# Fitting a Helical Minibinder to a DNA-Binding Response Regulator

The site considered here, on a DNA-binding response regulator, poses a problem of mixed chemistry. Its helices present leucine, methionine and isoleucine side chains alongside acidic residues, so a binder must cover a nonpolar surface without stranding the neighbouring carboxylates away from water or polar partners. The starting design is a three-helix minibinder of 64 residues. Every structure and every effect on binding described here comes from computation, not experiment.

Target sequence: MTKIPNFMQKEIDILIVEDETLLAMGMKCILNDFNYNVSGIETTGKNAIEHVKRNQPDLILMDIHLKDSMNGIETAKYIWQYYKIPIIFLTSYGDSKTVKEAMICEPYAYLLKPCRDEEIRATIETTIHKHNYFFKNKEIIGKEKNTKTIFLEDNFSFDKLKGILYKEGKALKLTGNEVKLIQLLSDYPKEPVNFNYISTYIWREEAYDLAKLRTLIYRLKIKIGSNLIENVFELGYKLKIK

Starting binder sequence: MPTDKEVVKLVFEVLEKNKNSGGKSPEGLSAREYIKSLLRRYWQRYLTKTELFRKLEELREKLQ

Structure prediction before any mutation:
Amino acid sequence: MTKIPNFMQKEIDILIVEDETLLAMGMKCILNDFNYNVSGIETTGKNAIEHVKRNQPDLILMDIHLKDSMNGIETAKYIWQYYKIPIIFLTSYGDSKTVKEAMICEPYAYLLKPCRDEEIRATIETTIHKHNYFFKNKEIIGKEKNTKTIFLEDNFSFDKLKGILYKEGKALKLTGNEVKLIQLLSDYPKEPVNFNYISTYIWREEAYDLAKLRTLIYRLKIKIGSNLIENVFELGYKLKIK
Amino acid sequence: MPTDKEVVKLVFEVLEKNKNSGGKSPEGLSAREYIKSLLRRYWQRYLTKTELFRKLEELREKLQ
């Protein structure tokens, strides 16, 4: 009996996020010729996120410039935060400023539009290999030591993998909502996270009361004896990174 | 100069005509395979959008 192969042996599902449908259709043809499955073509960041919720593709080709209220960089941040799906950005010649902004997302790769068929294939294979290697190492290391620790002011550190906040090496007892708050903010270490975004992440409610969020932040501050969270007026909250 | 939407509409129109006719394109390719080759050439910048549109119109006429 043939053993069911791992992820690398099954058909790989790829989402294309590109606002020019003709280009996306051309890319789909190339991907299909390499025996990749195209799980869909989406033209907006919102639709890309909804597609990911329903289908959970193995990889996303994402135009860095989506002409929607939620651009490609913002879309990639959200998808990585909640779904950990690897993203390859599609970029045009001369986009150096936008590429610098996208590096904050730490994407697996960039592809120039257009590029040769073999570049597409090689980049996808490399990306999937890196992604699988990263998660295998994370599982092994997570059994023996912390990885992805973020260092905060006042000798605090947060283990993003385990969801544990430390002060001077001692683990602190936090509630589930306190952990969710710090974990979300730690994924955006240099920028504020929007108030509604935080509330939706923590409470998963359509209607949210910002007073609940302020109360949570206050209780955390009192519990840990330090203010690790900065209010960025009108924009949101961020962690105070060392 | 045709819009992205106009060309996409024509692609689906030609595919539907081919489905109903069972016809073949010139050069021994199925109409479906020919359309895929045109879309690939557009992605690779070997065709402009106007050239793609014109080739699709020609194929539509041949499928009648």

Initially, binder helix 2 lays L39, Y42 and W43 against the nonpolar surface and directs R40 and Q44 toward target aspartates. Helix 1 meets target T21, L22 and M25, and helix 3 also reaches target L22. Each step applies one or more swaps to the parent, the best design so far. Target residues are always marked as such, and all others belong to the binder.

1. Applied to the starting binder, D4F/F12I/K49V is predicted to be detrimental to binding. In helix 1, F4 still rests on target L22 but cannot make the aspartate's hydrogen bonds to the backbone of target T21 and L22. I12 gains contact with target M25, and E16 pairs with target K28, but V7 and the new V49 of helix 3 lose target L22. The losses appear to outweigh the gains, though no single swap can be blamed.

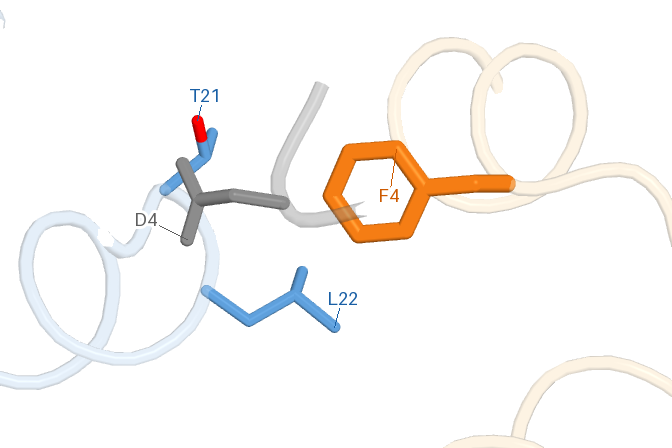
D4F near target T21 and L22, with the old binder laid onto the new pose; the old side chain is gray, the new one orange and target residues blue. Here and below, any dashes link polar atoms that lie close in one sampled model; the text follows the consensus of the predictions, so the two can differ.

2. For predicted binding to the target, K36R is beneficial. The lysine, in helix 2, only lies against target C29. Arginine keeps that contact and adds a hydrogen bond to the same residue's backbone and a salt bridge with target D33, probably because its broad guanidinium group can serve several acceptors at once. This variant becomes the parent.

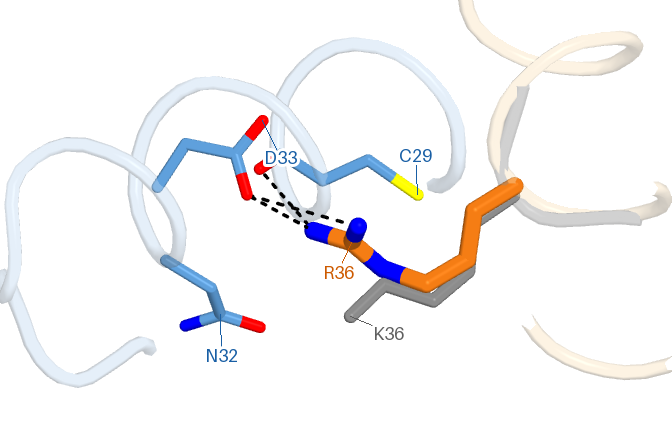
K36R beside target C29, N32 and D33.

3. For the R36L/L39M/R40Y variant, the modelled strength of binding shrinks sharply. No reliable placement emerges, so the new contacts are unknown. In the parent, both arginines pair with target D33, R40 also pairs with target D117, and L39 covers target M25 and C29. Removing two positive charges from this face of helix 2 is a plausible cause, though the methionine may contribute.

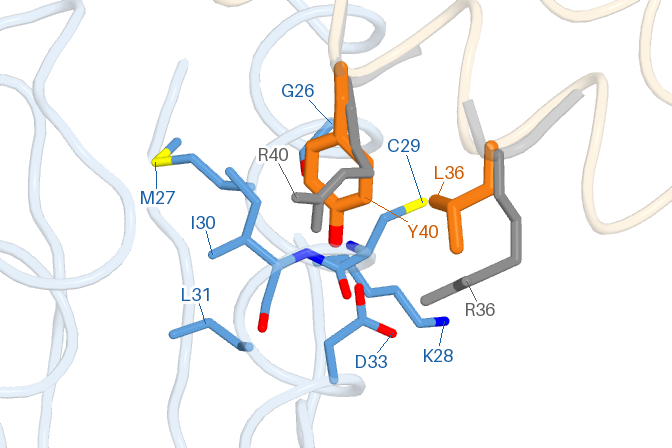
R40Y and R36L, laid onto the parent's pose, near target C29, I30 and D33.

4. Versus the parent, D4Y is expected to bind far worse. Tyrosine retains only the contact with target L22, giving up the hydrogen bonds to the backbone of target T21 and L22. Although the aspartate sits near the like charge of target E20, its ability to accept bonds from backbone amides seems to be worth more than that repulsion costs.

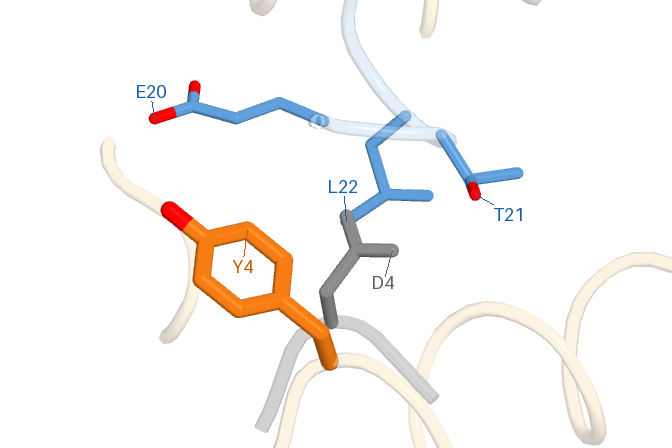
D4Y with target E20, T21 and L22.

5. When V8W/R40K/L52D is introduced into the parent, computed binding is greatly weakened, and the binder cannot be positioned with confidence. V8 in helix 1 had fitted against target T21, L22 and M25, R40 had bridged target D33 and D117, and L52 in helix 3 had touched target L22. A bulky indole or a carboxylate could disrupt the packing around that target leucine, but the three swaps are not separated here.

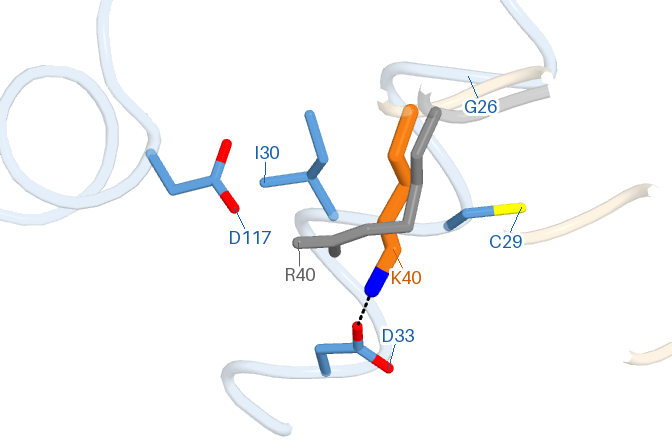
R40K among target C29, I30, D33 and D117.

6. Applied to the parent, V7I/F12Y/R36S is predicted to be detrimental to binding. The helix 1 swaps change little locally: I7 still meets target L22, and Y12 only grazes target M25. S36 stays against target C29 but loses the backbone hydrogen bond and the salt bridge with target D33, while D4 also loses its hydrogen bonds. These polar losses are the likeliest explanation.

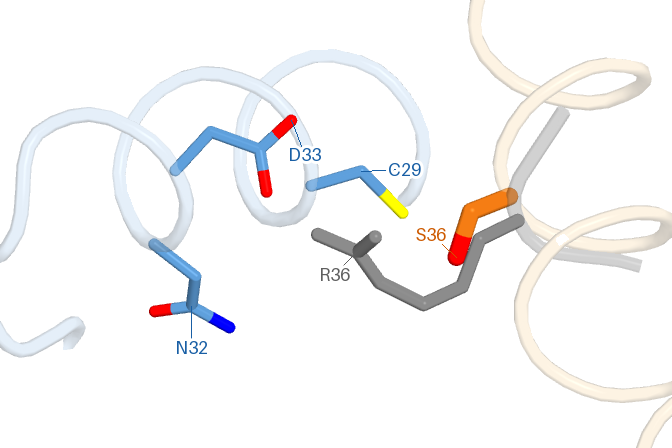
R36S beside target C29, N32 and D33.

7. For modelled binding, Y42R is strongly detrimental. The helix 2 tyrosine hydrogen-bonds to target E20 and spreads its ring over target L22 and L23. Arginine might seem a natural partner for the glutamate, yet it forms no salt bridge and merely brushes target L23, and the D4 hydrogen bonds disappear too. Charge apparently cannot replace a ring with a polar tip.

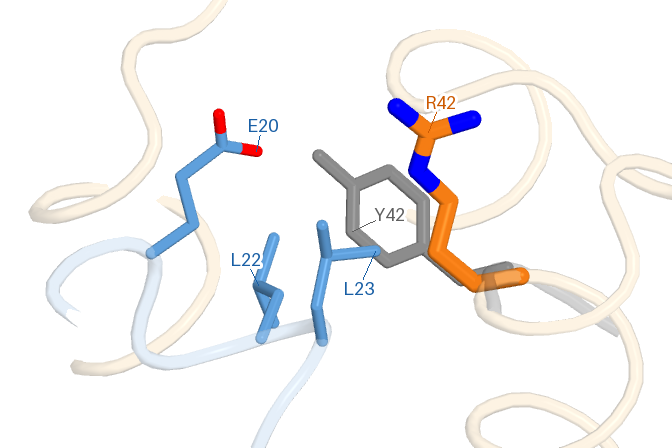
Y42R with target E20, L22 and L23.

8. For the R40E variant, the predicted strength of binding falls steeply, and no dependable complex is obtained. R40 had lain across target C29 and I30 while pairing with target D33 and D117. A glutamate in its place would face both carboxylates, so electrostatic repulsion is the natural inference.

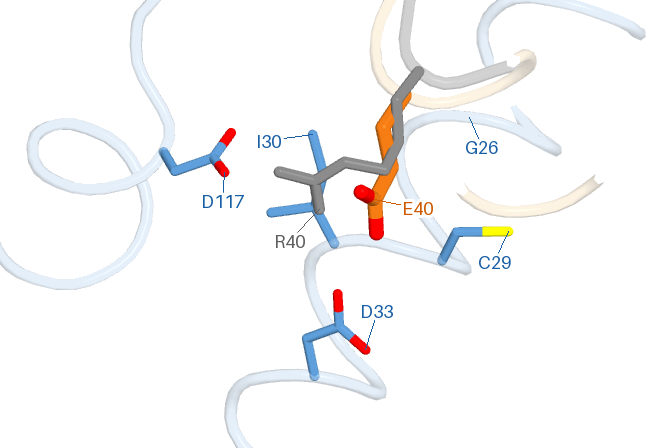
R40E among target C29, I30, D33 and D117.

9. Versus the parent, Q44N is computed to bind worse. At the end of helix 2, glutamine donates a hydrogen bond to target D117, whereas asparagine only skims target C115 and D117. The amide is the same but its tether is one methylene shorter, which suggests that reach matters here.

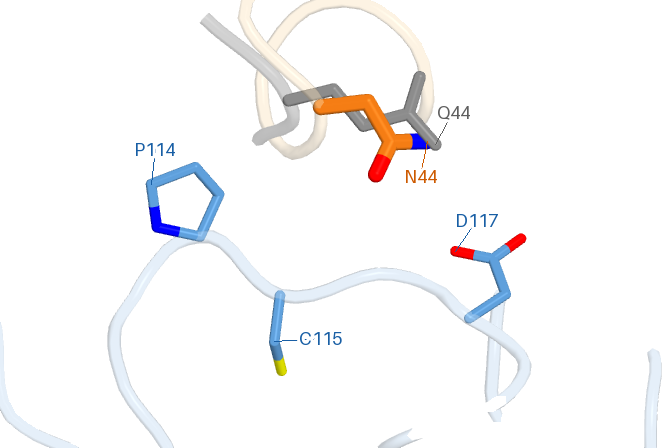
Q44N near target P114, C115 and D117.

10. When L39Q is introduced into the parent, binding is predicted to be severely weakened. The leucine sits on target M25 and C29, and with glutamine in its place the binder's position becomes uncertain. Since the two side chains are similar in size, the probable cost is burying a polar amide against nonpolar, sulfur-bearing neighbours.

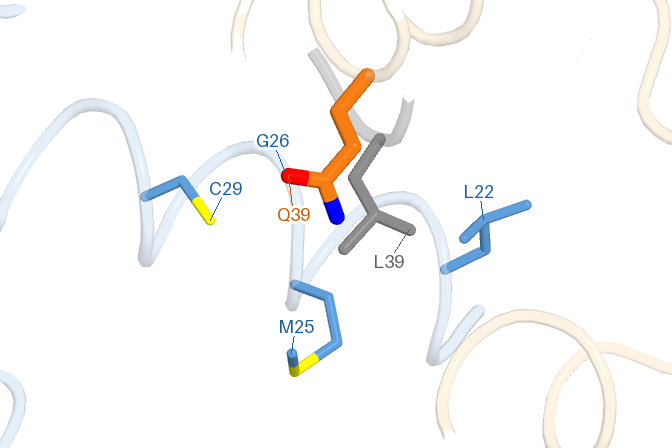
L39Q with target L22, M25, G26 and C29.

11. Applied to the parent, R45Y is predicted to be neutral for binding. In the loop after helix 2, both side chains lean on target P114. Either an aliphatic stem or a ring seems adequate against the proline, with no evident role for the charge. The parent keeps R45.

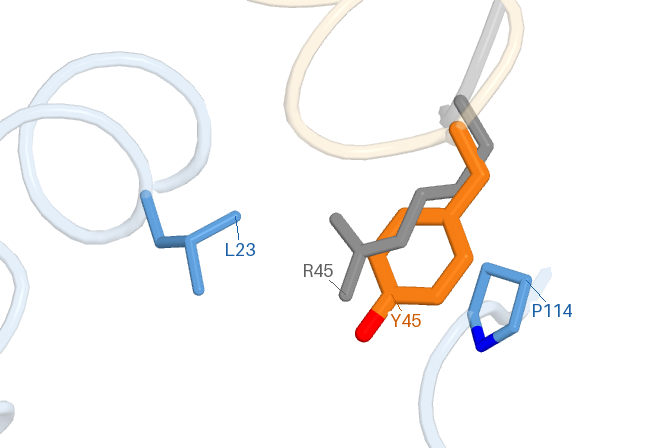
R45Y near target L23 and P114.

12. For computed binding, R40K is beneficial. Lysine preserves the contacts with target C29 and I30 and the salt bridge with target D33, but gives up the one with target D117, so these contacts do not explain the gain. The result does suggest that the loss in step 5 arose from V8W, L52D or the combination. The K40 variant becomes the parent.

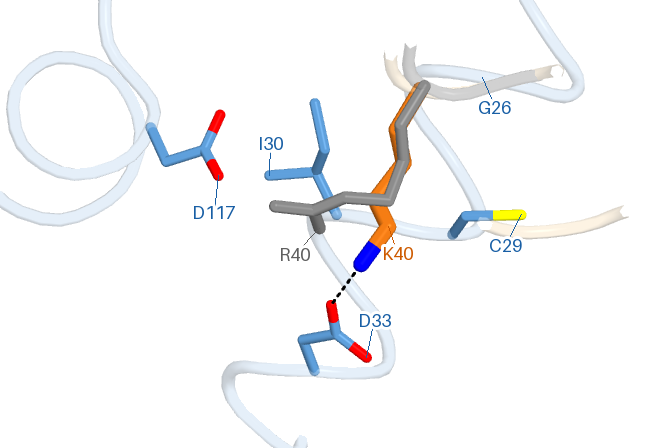
R40K with target G26, C29, I30, D33 and D117.

13. For the R36Y/K40W/Q44F variant, the expected strength of binding shrinks greatly, and no trustworthy arrangement is found. In the parent, R36 and K40 pair with target D33, while Q44 hydrogen-bonds to target D117 and the backbone of target C115. Three aromatic groups probably suit this acidic edge poorly in both charge and bulk, although their individual shares are unknown.

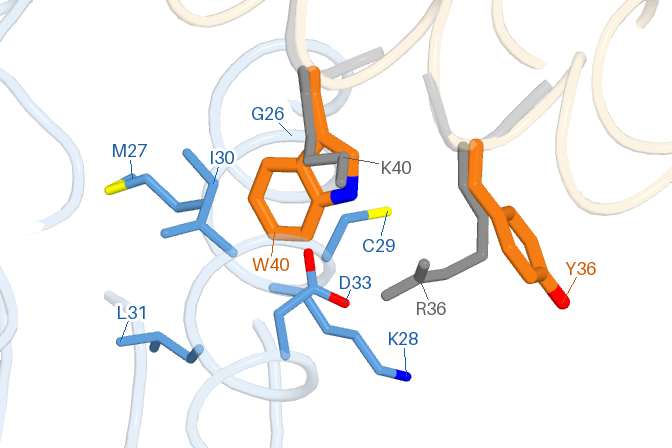
K40W and R36Y, laid onto the parent's pose, near target C29, I30 and D33.

14. Versus the parent, V8P/R36W/Y42R is predicted to bind far worse. The complex is too uncertain for new contacts to be read, but each swap is suspect. Proline may distort helix 1 where it meets target T21, L22 and M25, tryptophan cannot form a salt bridge with target D33, and Y42R is costly on its own in step 7.

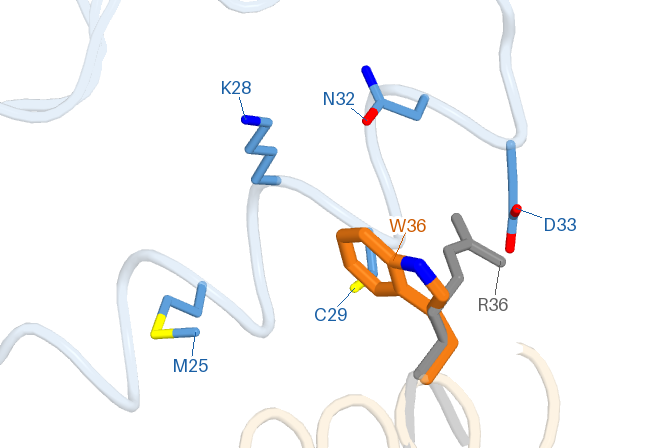
R36W, laid onto the parent's pose, near target C29, N32 and D33.

15. When S25M/Q44R/E51Q is introduced into the parent, modelled binding is improved. R44 exchanges the glutamine's hydrogen bonds for a salt bridge with target D117, restoring the kind of partner that this aspartate loses in step 12. Binder positions 25, in a loop, and 51, in helix 3, make no lasting target contact before or after. Q44R is therefore the likeliest contributor, although it is not tested alone. All three swaps pass into the new parent.

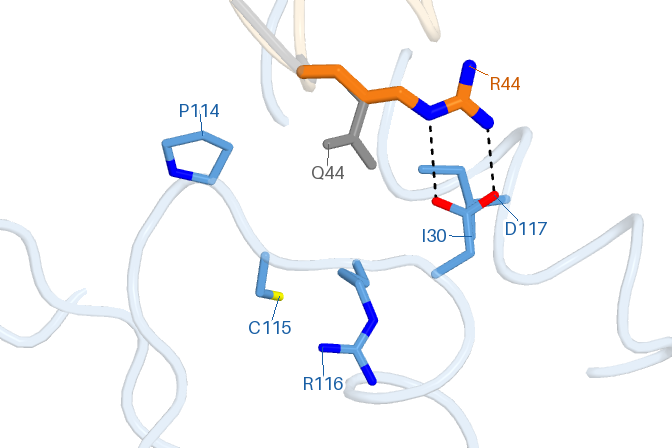
Q44R near target P114, C115, R116 and D117.

16. Applied to this parent, D4P/G23K/R32I is predicted to be detrimental to binding. P4 has only a glancing contact with target L22 and none of the aspartate's hydrogen bonds to the target backbone. Binder positions 23, in a loop, and 32, in helix 2, remain off the interface. The change at position 4 is the probable cause, in keeping with step 4.

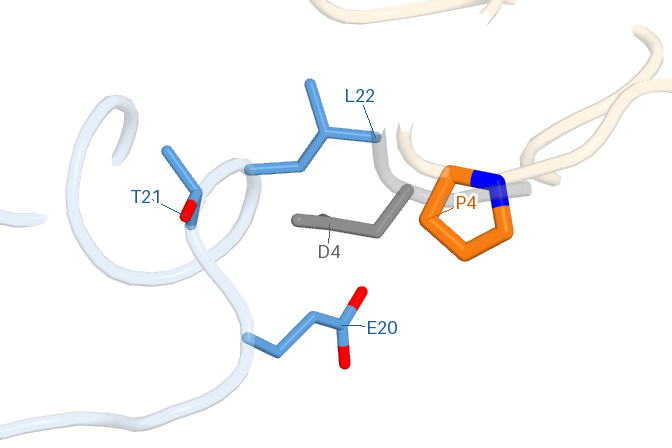
D4P with target E20, T21 and L22.

17. For predicted binding, D4P/E16D/W43F is strongly detrimental. Proline again forfeits the D4 hydrogen bonds, while position 16 in helix 1 has no stable target partner in either form. W43, in helix 2, nestles among target L23, G26, M27, I30, K113 and I120; phenylalanine keeps most of these but trades target K113 for target C115. The larger loss than in step 16 hints that the smaller ring fills this pocket less well, though the accompanying swaps differ.

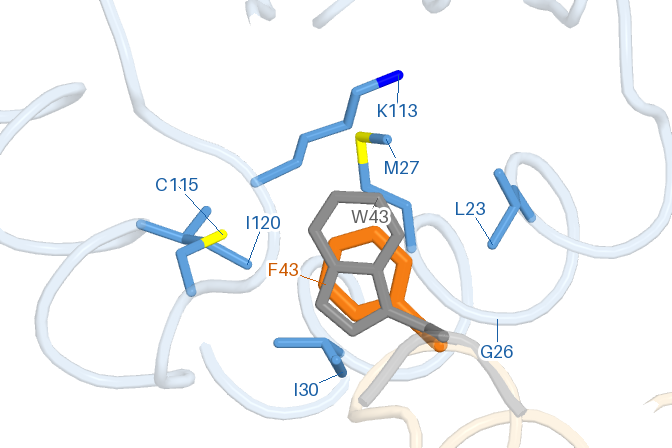
W43F among target L23, G26, M27, I30, K113, C115 and I120.

18. For the L29R/W43F/K49A variant, the computed strength of binding drops sharply. F43 now misses target K113 and I120, A49 no longer reaches target L22, and Y42 loses its hold on target E20. Binder position 29, in a loop, makes no consistent contact either way. A second large loss involving W43F, this time with D4 present, supports a preference for the larger ring without isolating it.

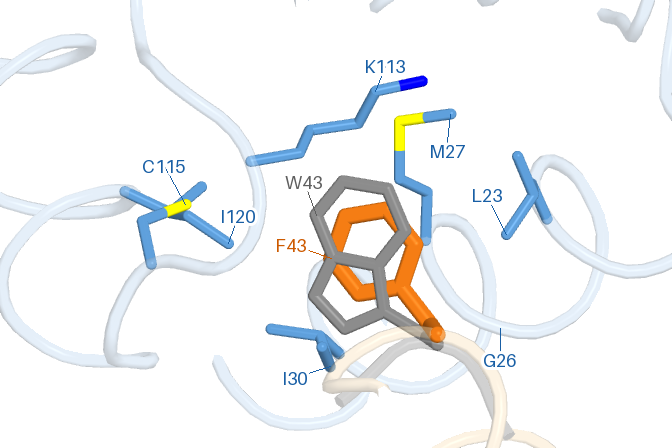
W43F with target L23, M27, I30, K113 and I120.

The best design is the parent established in step 15. It carries S25M/K36R/R40K/Q44R/E51Q, has a confidently modelled interface, and is predicted to bind far better than the starting binder.

Final binder sequence: MPTDKEVVKLVFEVLEKNKNSGGKMPEGLSAREYIRSLLKRYWRRYLTKTQLFRKLEELREKLQ

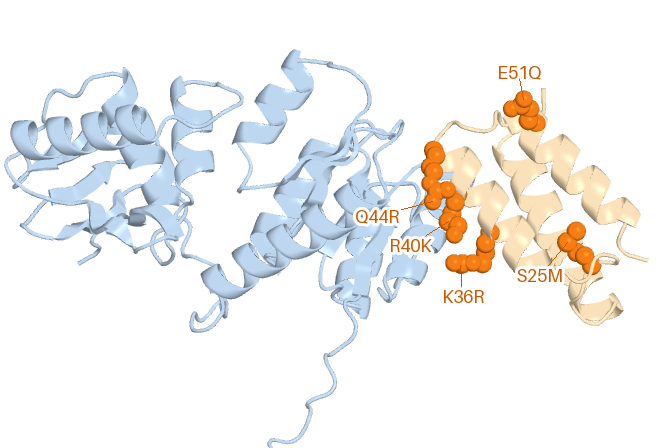
The final complex, with the target pale blue, the binder pale orange and the side chains that differ from the start as orange spheres.

The predictions favor a nonpolar centre on helix 2, with leucine at position 39 against target M25 and C29, tyrosine at 42 covering target L22 and L23 while bonding to target E20, and probably tryptophan at 43 in the pocket around target G26. V7, V8, K49 and L52 complete the packing around target L22, although the evidence for them comes only from contacts and combined swaps. At the acidic edge, long cationic side chains are preferred: arginine at 36 and lysine at 40 for target D33, and apparently arginine at 44 for target D117. Position 4 fares best as aspartate, bonded to the backbone of target T21 and L22, while position 45 accepts arginine or tyrosine.

The same predictions argue against an acid at position 40, a polar amide at 39, arginine at 42, a shortened side chain at 44, and aromatics or proline at 4. They also disfavor exchanging the charged and polar residues at 36, 40 and 44 together for bulky neutral ones, which would probably leave the target's aspartates without suitable partners.